Scientist: The target is an aminotransferase from Roseateles, possibly just one domain: MNSVSTPTAAAAIIDVRQIPPSQRHGLIFQHFESLPIGAWFDLHSDHEPLPLKQQFQALWPGQFDWEVLEGGPQQWRLRIGRRPAGKSCCGCCGGAAN

The starting antibody Fv is: VH: QVQLQESGPGLVKPSETLSLTCTVSGFPVEYHWWHWVRQAPGKGLEWLGVIMYRGKTKYNTPFTSRLTISVDTSKNQFSLKLSSVTAADTAVYYCARFESEDGHHWGQGTLVTVSS VL: EIVLTQSPDFQSVTPKEKVTITCRASQSVGTFFHWYQQKPDQSPKLLIKHASTLESGIPSRFSGSGSGTDFTLTINSLEAEDAATYYCQQDLNNRATFGQGTKLEIK

Structure prediction before any mutation:
């Protein structure tokens, strides 16, 4: 799947348990933005990070994939992929005031 | 670790612009989501809006025409401007960070009175 | 918008009693739902996150339950320092709303 990620193979897996809690989301956002269109990374966690998913939906509506590879109870593994901006299917669903 | 502190004038005249700044310590402001919430005296909490990563914003519907939230990464601050204020805008204003793995963080709040 | 309605608005309670506060959302918020405590002249303090997860440092006498539209905060043995106003909050789709508040006083 990610054959071009040779020197960043470790960066293709982010284990949030090794990141201070206050820094997790920011580091994940930076990594996602560094991905080529069509690329992905895996996220390892001890829970499903629904608040993070909600933030991705707000920041990149229709521009990411979110796939649960392993769904607990002790380990969660998620695959987060980057999609092109022109494929948003949710553009008209934004809040009426914003 | 993460600390938030509101600052700005405590008195604003009607029809003018209320302007507040939240200084963030212990975390780079550009990497997270920053909220403004207010509480009129004796009343409940009212969410105003959020500024997100890369400067995206969402505003509570009644405030969309009057509210601007912005970020200044060089000062590690985010700010609120609320235009055309009336006495109804008198409140304690809080800055806050929600949706974090280390919990929620609130500033101490600052009272802004709108009065002639 | 999503409206949160708390019940009761006010309750006077004897120490060591069990207190239950409810909050109903006008539409489902899943578990994007939180409980706060606020004492006079203080910032709100997070008690329960994601409906049922106790925040670090909060006494175990506090608990939360519910999902979707109906949520409950329980204080199993009220202490004097629990006199405060309690708010529910939802943040589905990164837009927050708060309930109107429940004031607890000690008899």

Where do they meet?

Colleague: All structures and binding outcomes here are computed, not measured. Numbering runs sequentially along each chain, without an antibody scheme. The site is mostly helical. The heavy chain covers target P21 through E33 and reaches target Q55, L59 and W60, while the light chain gathers around target L50, P51 and Q54.

Scientist: Does light N94T cost us any binding?

Colleague: Yes, a loss is predicted. In CDR-L3, light N94 rests against target Q54. Threonine branches close to the backbone and may fit poorly, but the mutant has no reliable pose to check.

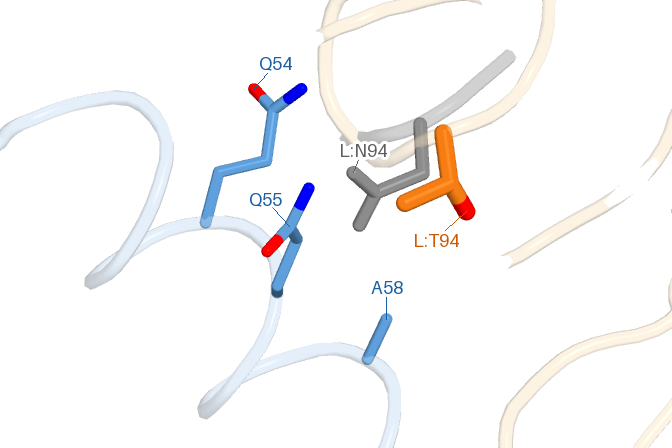
Light N94T is shown near target Q54, Q55 and A58, with the old side chain gray, the new one orange and target residues blue. Dashes in these pictures mark polar contacts in a single prediction; the text follows the consensus of the predictions, so the two can differ.

Scientist: What's the likely effect of heavy E99D/light L92P?

Colleague: Likely a loss in binding. Heavy E99 in CDR-H3 grazes target H25, Q54 and Q55, and light L92 grazes target Q54. Aspartate shortens the reach and proline constrains the backbone. Either could hurt, but the mutant's placement is too uncertain to tell.

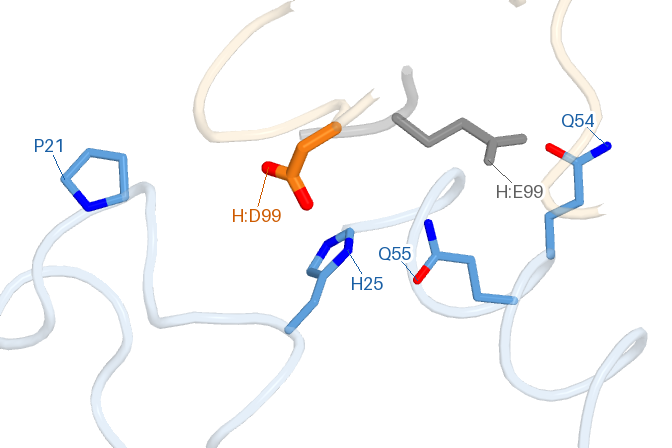
Heavy E99D is shown with target P21, H25, Q54 and Q55.

Scientist: Would swapping the baseline for light N93T improve our hit?

Colleague: No, it's a predicted setback. Light N93 makes a backbone hydrogen bond to target Q54. Threonine could keep that in principle, but its branching may alter the loop's shape. The mutant yields no dependable structure to confirm this.

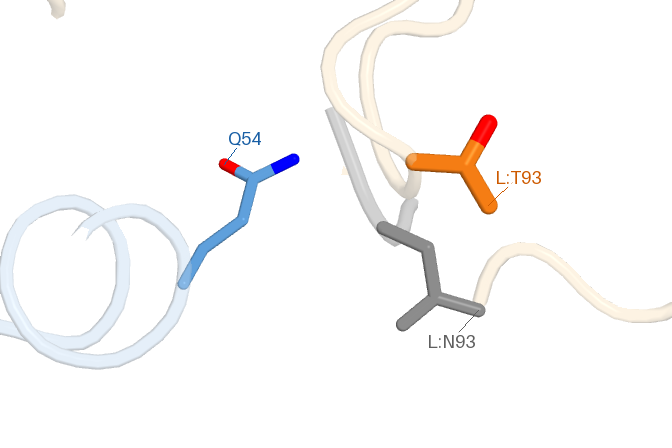
Light N93T is shown beside target Q54.

Scientist: In which direction does heavy D102H/light N94Q push binding?

Colleague: Downward, by prediction. Heavy D102 lies against target P21 and S22, and light N94 against target Q54. One trades its negative charge for a ring and the other grows longer. The new contacts are uncertain, and neither mutation can be blamed alone.

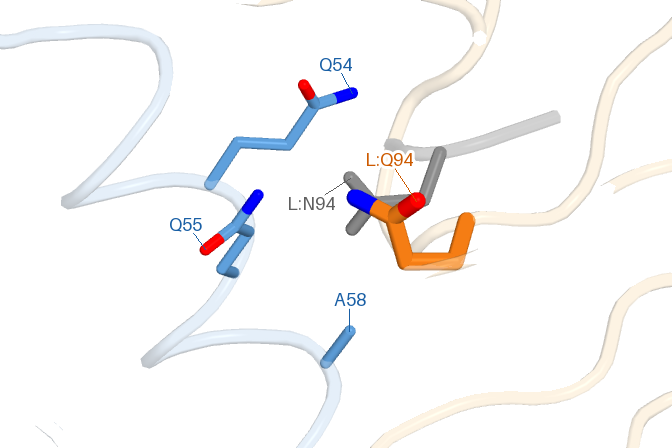
Light N94Q is shown with target Q54, Q55 and A58.

Scientist: Do we give up any binding with heavy Y53V?

Colleague: Yes, modelled binding falls. In CDR-H2, heavy Y53 nestles against target F29, E33, L59 and W60 and hydrogen-bonds to that glutamate. Tyrosine suits a greasy patch with a polar edge. The mutant can't be placed reliably, but valine presumably lacks the reach, and it has no hydroxyl.

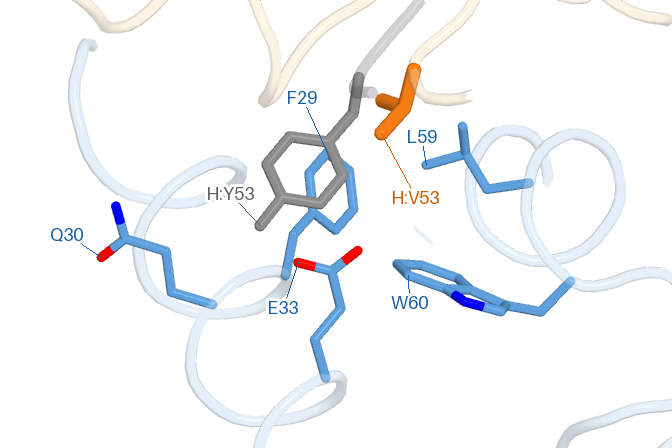
Heavy Y53V is shown among target F29, Q30, E33, L59 and W60.

Scientist: What should we expect from heavy R54G?

Colleague: Expect weaker binding. Heavy R54 forms a salt bridge with target E33. Glycine removes the positive charge and may loosen CDR-H2, though the mutant's binding geometry is unresolved.

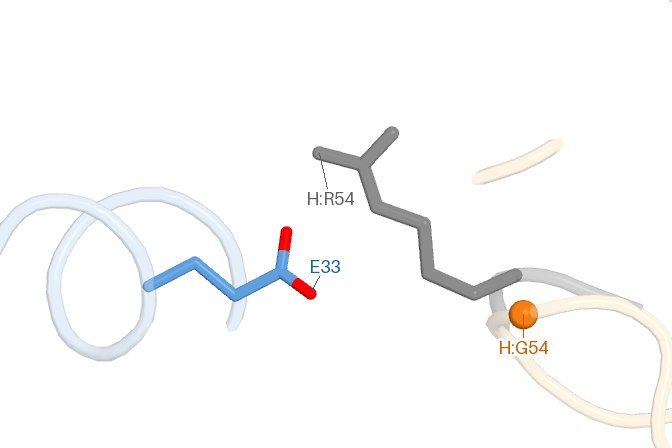
Heavy R54G is shown beside target E33.

Scientist: Would light L92K improve on the baseline?

Colleague: Yes, it's a predicted improvement and becomes the baseline. Lysine only brushes target Q54, as leucine does, and heavy K56 stops resting on target L59. These contacts don't explain the gain.

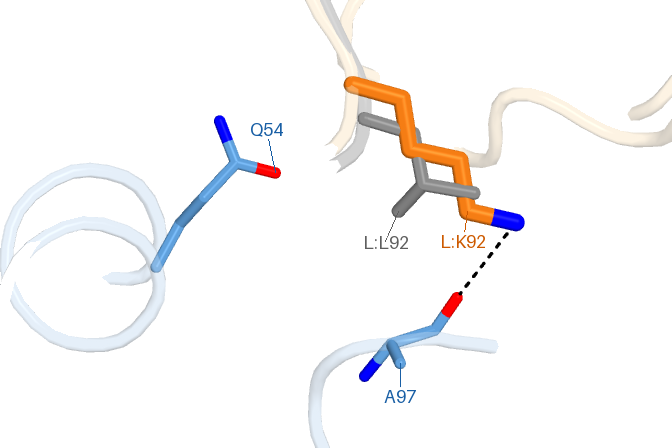
Light L92K is shown with target Q54 and A97.

Scientist: Which way does light N94F move binding?

Colleague: Downward in the model. The ring extends contact from target Q54 to Q55 and A58. Heavy K56 gains a hydrogen bond to the target L59 backbone, heavy E99 gains one to target H25, and heavy S100 meets target P51. However, light D91 loses its backbone hydrogen bond to target Q54. The bulk may disturb CDR-L3 at a price the added contacts don't repay.

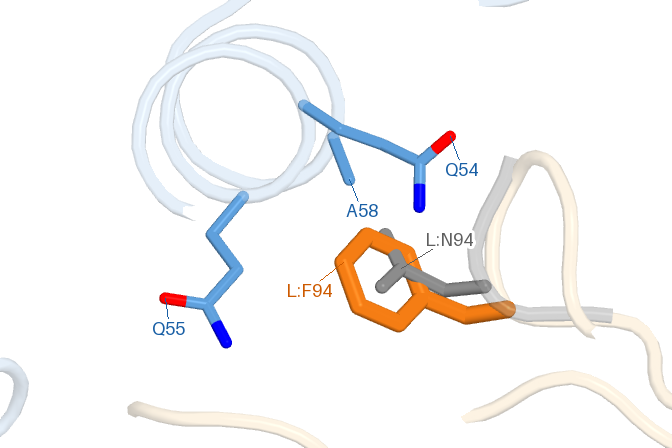
Light N94F is shown with target Q54, Q55 and A58.

Scientist: Does light F32Y/N93T cost us anything?

Colleague: Yes, computed binding drops. Light F32 in CDR-L1 sits against target L50 and Q54, where an added hydroxyl might be awkward, and light N93 has its backbone bond to target Q54. No trustworthy pose emerges. Since light N93T is unfavorable alone, the tyrosine may not be at fault.

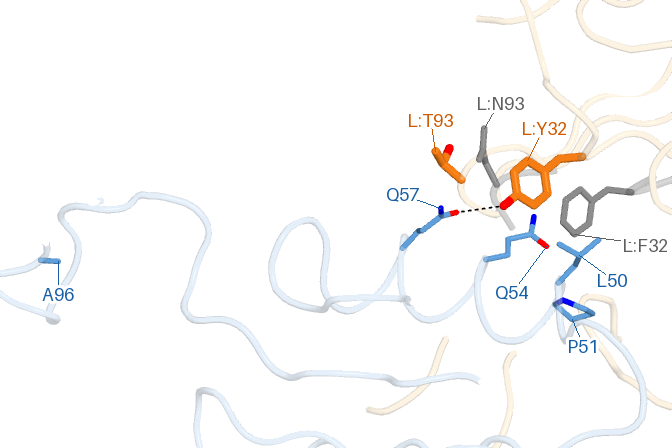
Light F32Y/N93T is shown near target L50, P51 and Q54.

Scientist: What's the likely effect of heavy Y31T/F98L?

Colleague: Likely a gain in binding, and both mutations carry forward. In CDR-H1, heavy Y31 lies against target G26 and Q30 and hydrogen-bonds to the latter, whereas threonine only skims them. Heavy position 98 has no lasting target contact with either side chain. The contacts don't account for the gain. Leucine might help CDR-H3 settle, but its effect isn't isolated.

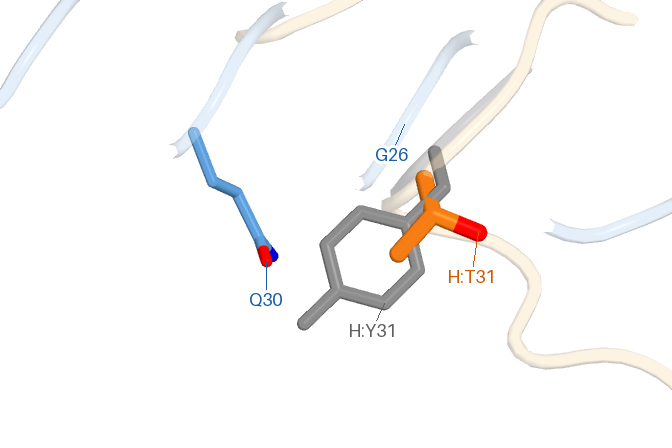
Heavy Y31T is shown with target G26 and Q30.

Scientist: Would trading the baseline for light D91H/N93H help?

Colleague: No, the prediction is a setback. Both histidines keep the backbone hydrogen bonds to target Q54, but light H50 loses its packing against target P51. The rings, or the lost negative charge, may shift how the light chain sits.

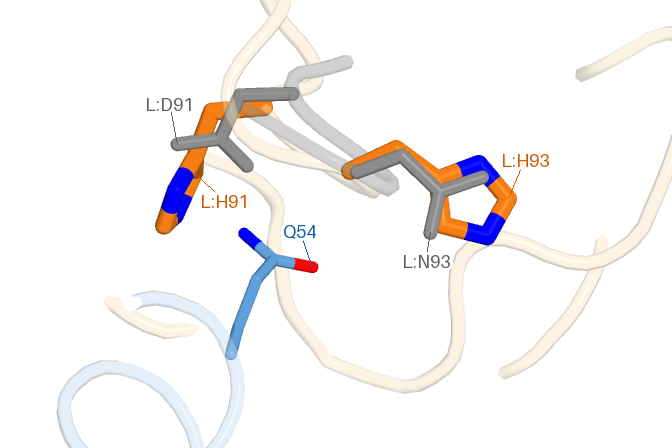
Light D91H/N93H is shown around target Q54.

Scientist: In which direction does heavy W33F push binding?

Colleague: Upward, as computed, so it joins the baseline. Heavy W33 contacts target F29, Q55 and L59 in the starting design, but by now sits firmly only against Q55. Phenylalanine engages that whole patch, suggesting the smaller ring seats better. Heavy K56 also gains a hydrogen bond to the target L59 backbone. Light H50 again eases off target P51, so that loss alone needn't be decisive.

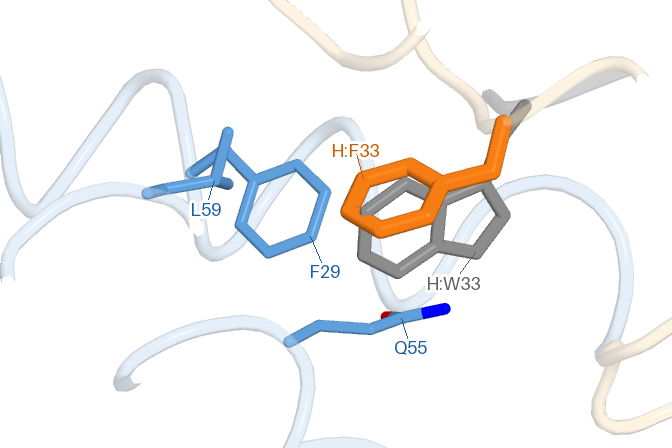
Heavy W33F is shown with target F29, Q55 and L59.

Scientist: Is there a binding cost to heavy M52F/light H50V?

Colleague: Yes, a large predicted one. Heavy M52 hardly reaches target A58 and L59, while phenylalanine presses against both. In CDR-L2, light H50 has a faint contact with target P51 that valine doesn't sustain. Crowding in CDR-H2 or lost light-chain support could be responsible, and this mutant can't separate them.

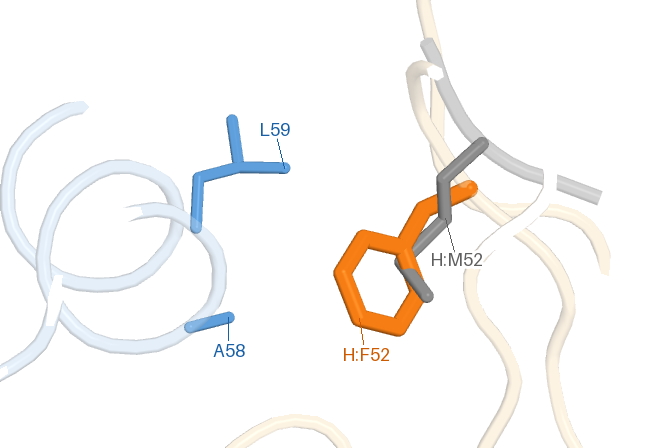
Heavy M52F is shown beside target A58 and L59.

Scientist: What is heavy F27S/F33W likely to do?

Colleague: It's expected to weaken binding sharply. Heavy F27 covers target S22 and Q23, and serine lets go of them, although heavy H32 gains a hydrogen bond to the target S22 backbone. Tryptophan keeps contact with target F29, Q55 and L59, but reverses a favorable mutation. That reversal and the missing heavy F27 ring plausibly both contribute.

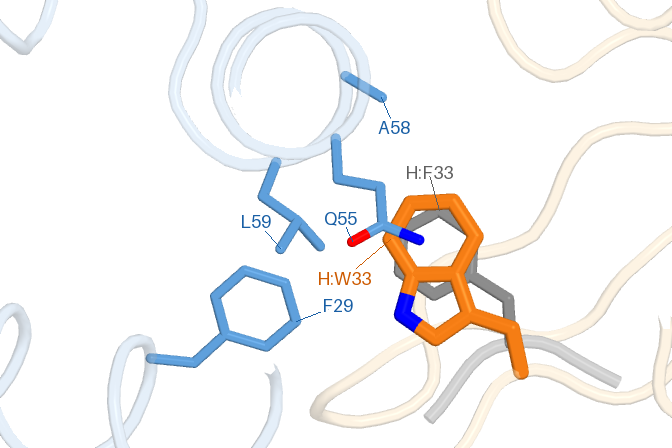
Heavy F33W is shown with target F29, Q55, A58 and L59.

Scientist: Would heavy P28E/T31Y give us a better hit?

Colleague: Yes, modelled binding improves, and both mutations are kept. Heavy T31 only grazes target G26, F29 and Q30. The restored tyrosine lies along target H25, G26 and Q30 and recovers its hydrogen bond to Q30. Glycine leaves room on a helix for a flat ring, which may explain the fit. Heavy position 28 has no stable target contact before or after, but could contribute through loop shape or charge.

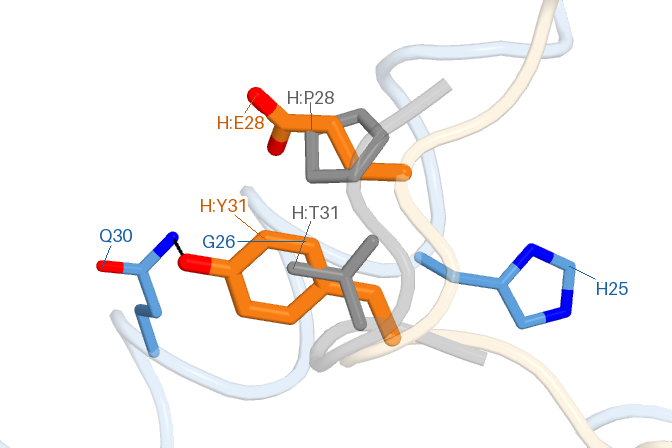
Heavy P28E/T31Y is shown with target H25, G26 and Q30.

Scientist: Where does heavy R97I push binding?

Colleague: Nowhere much; predicted binding stays put, and so does the baseline. Heavy R97 skims target H25, and isoleucine loses that touch. Heavy D102 picks up a hydrogen bond to the same histidine, perhaps compensating.

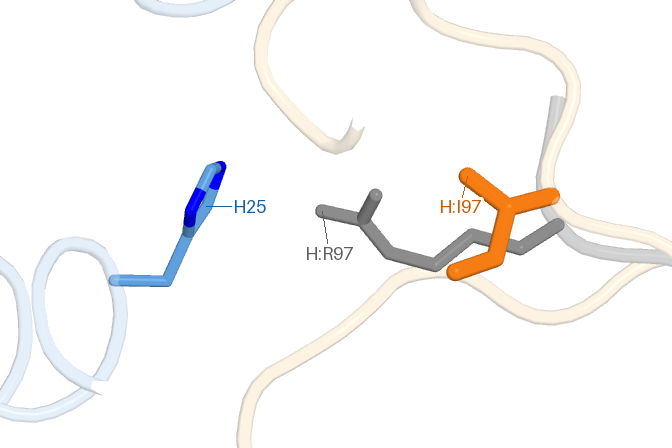
Heavy R97I is shown near target H25.

Scientist: Which design comes out best overall?

Colleague: The one with heavy P28E/W33F/F98L and light L92K. It's predicted to bind far better than the start, with a confidently modelled interface: VH: QVQLQESGPGLVKPSETLSLTCTVSGFEVEYHFWHWVRQAPGKGLEWLGVIMYRGKTKYNTPFTSRLTISVDTSKNQFSLKLSSVTAADTAVYYCARLESEDGHHWGQGTLVTVSS VL: EIVLTQSPDFQSVTPKEKVTITCRASQSVGTFFHWYQQKPDQSPKLLIKHASTLESGIPSRFSGSGSGTDFTLTINSLEAEDAATYYCQQDKNNRATFGQGTKLEIK

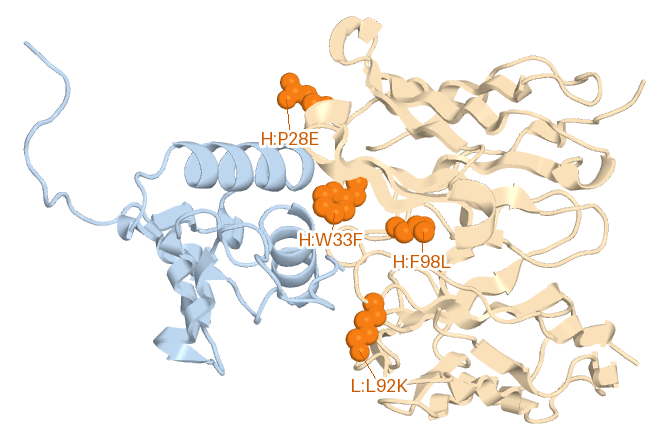
The final complex shows the target in pale blue and the binder in pale orange, with side chains that differ from the start as orange spheres.

Scientist: So what does this target want from a binder?

Colleague: The predictions favor aromatic rings along its helices: heavy F27 against target P21 and S22, heavy Y31 over target G26, and heavy F33 and Y53 around target F29 and L59. Phenylalanine is preferred to tryptophan at heavy position 33, while the tyrosines add hydrogen bonds to target Q30 and E33.

Around those rings, they favor complementary polar groups. Heavy R54 pairs with target E33, and heavy D102 with target R24. Heavy K56 bonds to the backbone of target A58 and L59, and heavy E99 and E101 to target Q55 and H47, respectively. Light F32 covers target L50, P51 and Q54, while light D91, N93 and N94 hold that glutamine. Lysine is preferred to leucine at light position 92, for unclear reasons.

They argue against shrinking heavy Y53, stripping away the heavy R54 side chain, putting threonine at light position 93 or 94, or adding bulk at light position 94. Removing the heavy F27 ring and enlarging heavy M52 look risky too, though each appears only alongside another mutation. A larger contact area alone doesn't ensure better predicted binding here.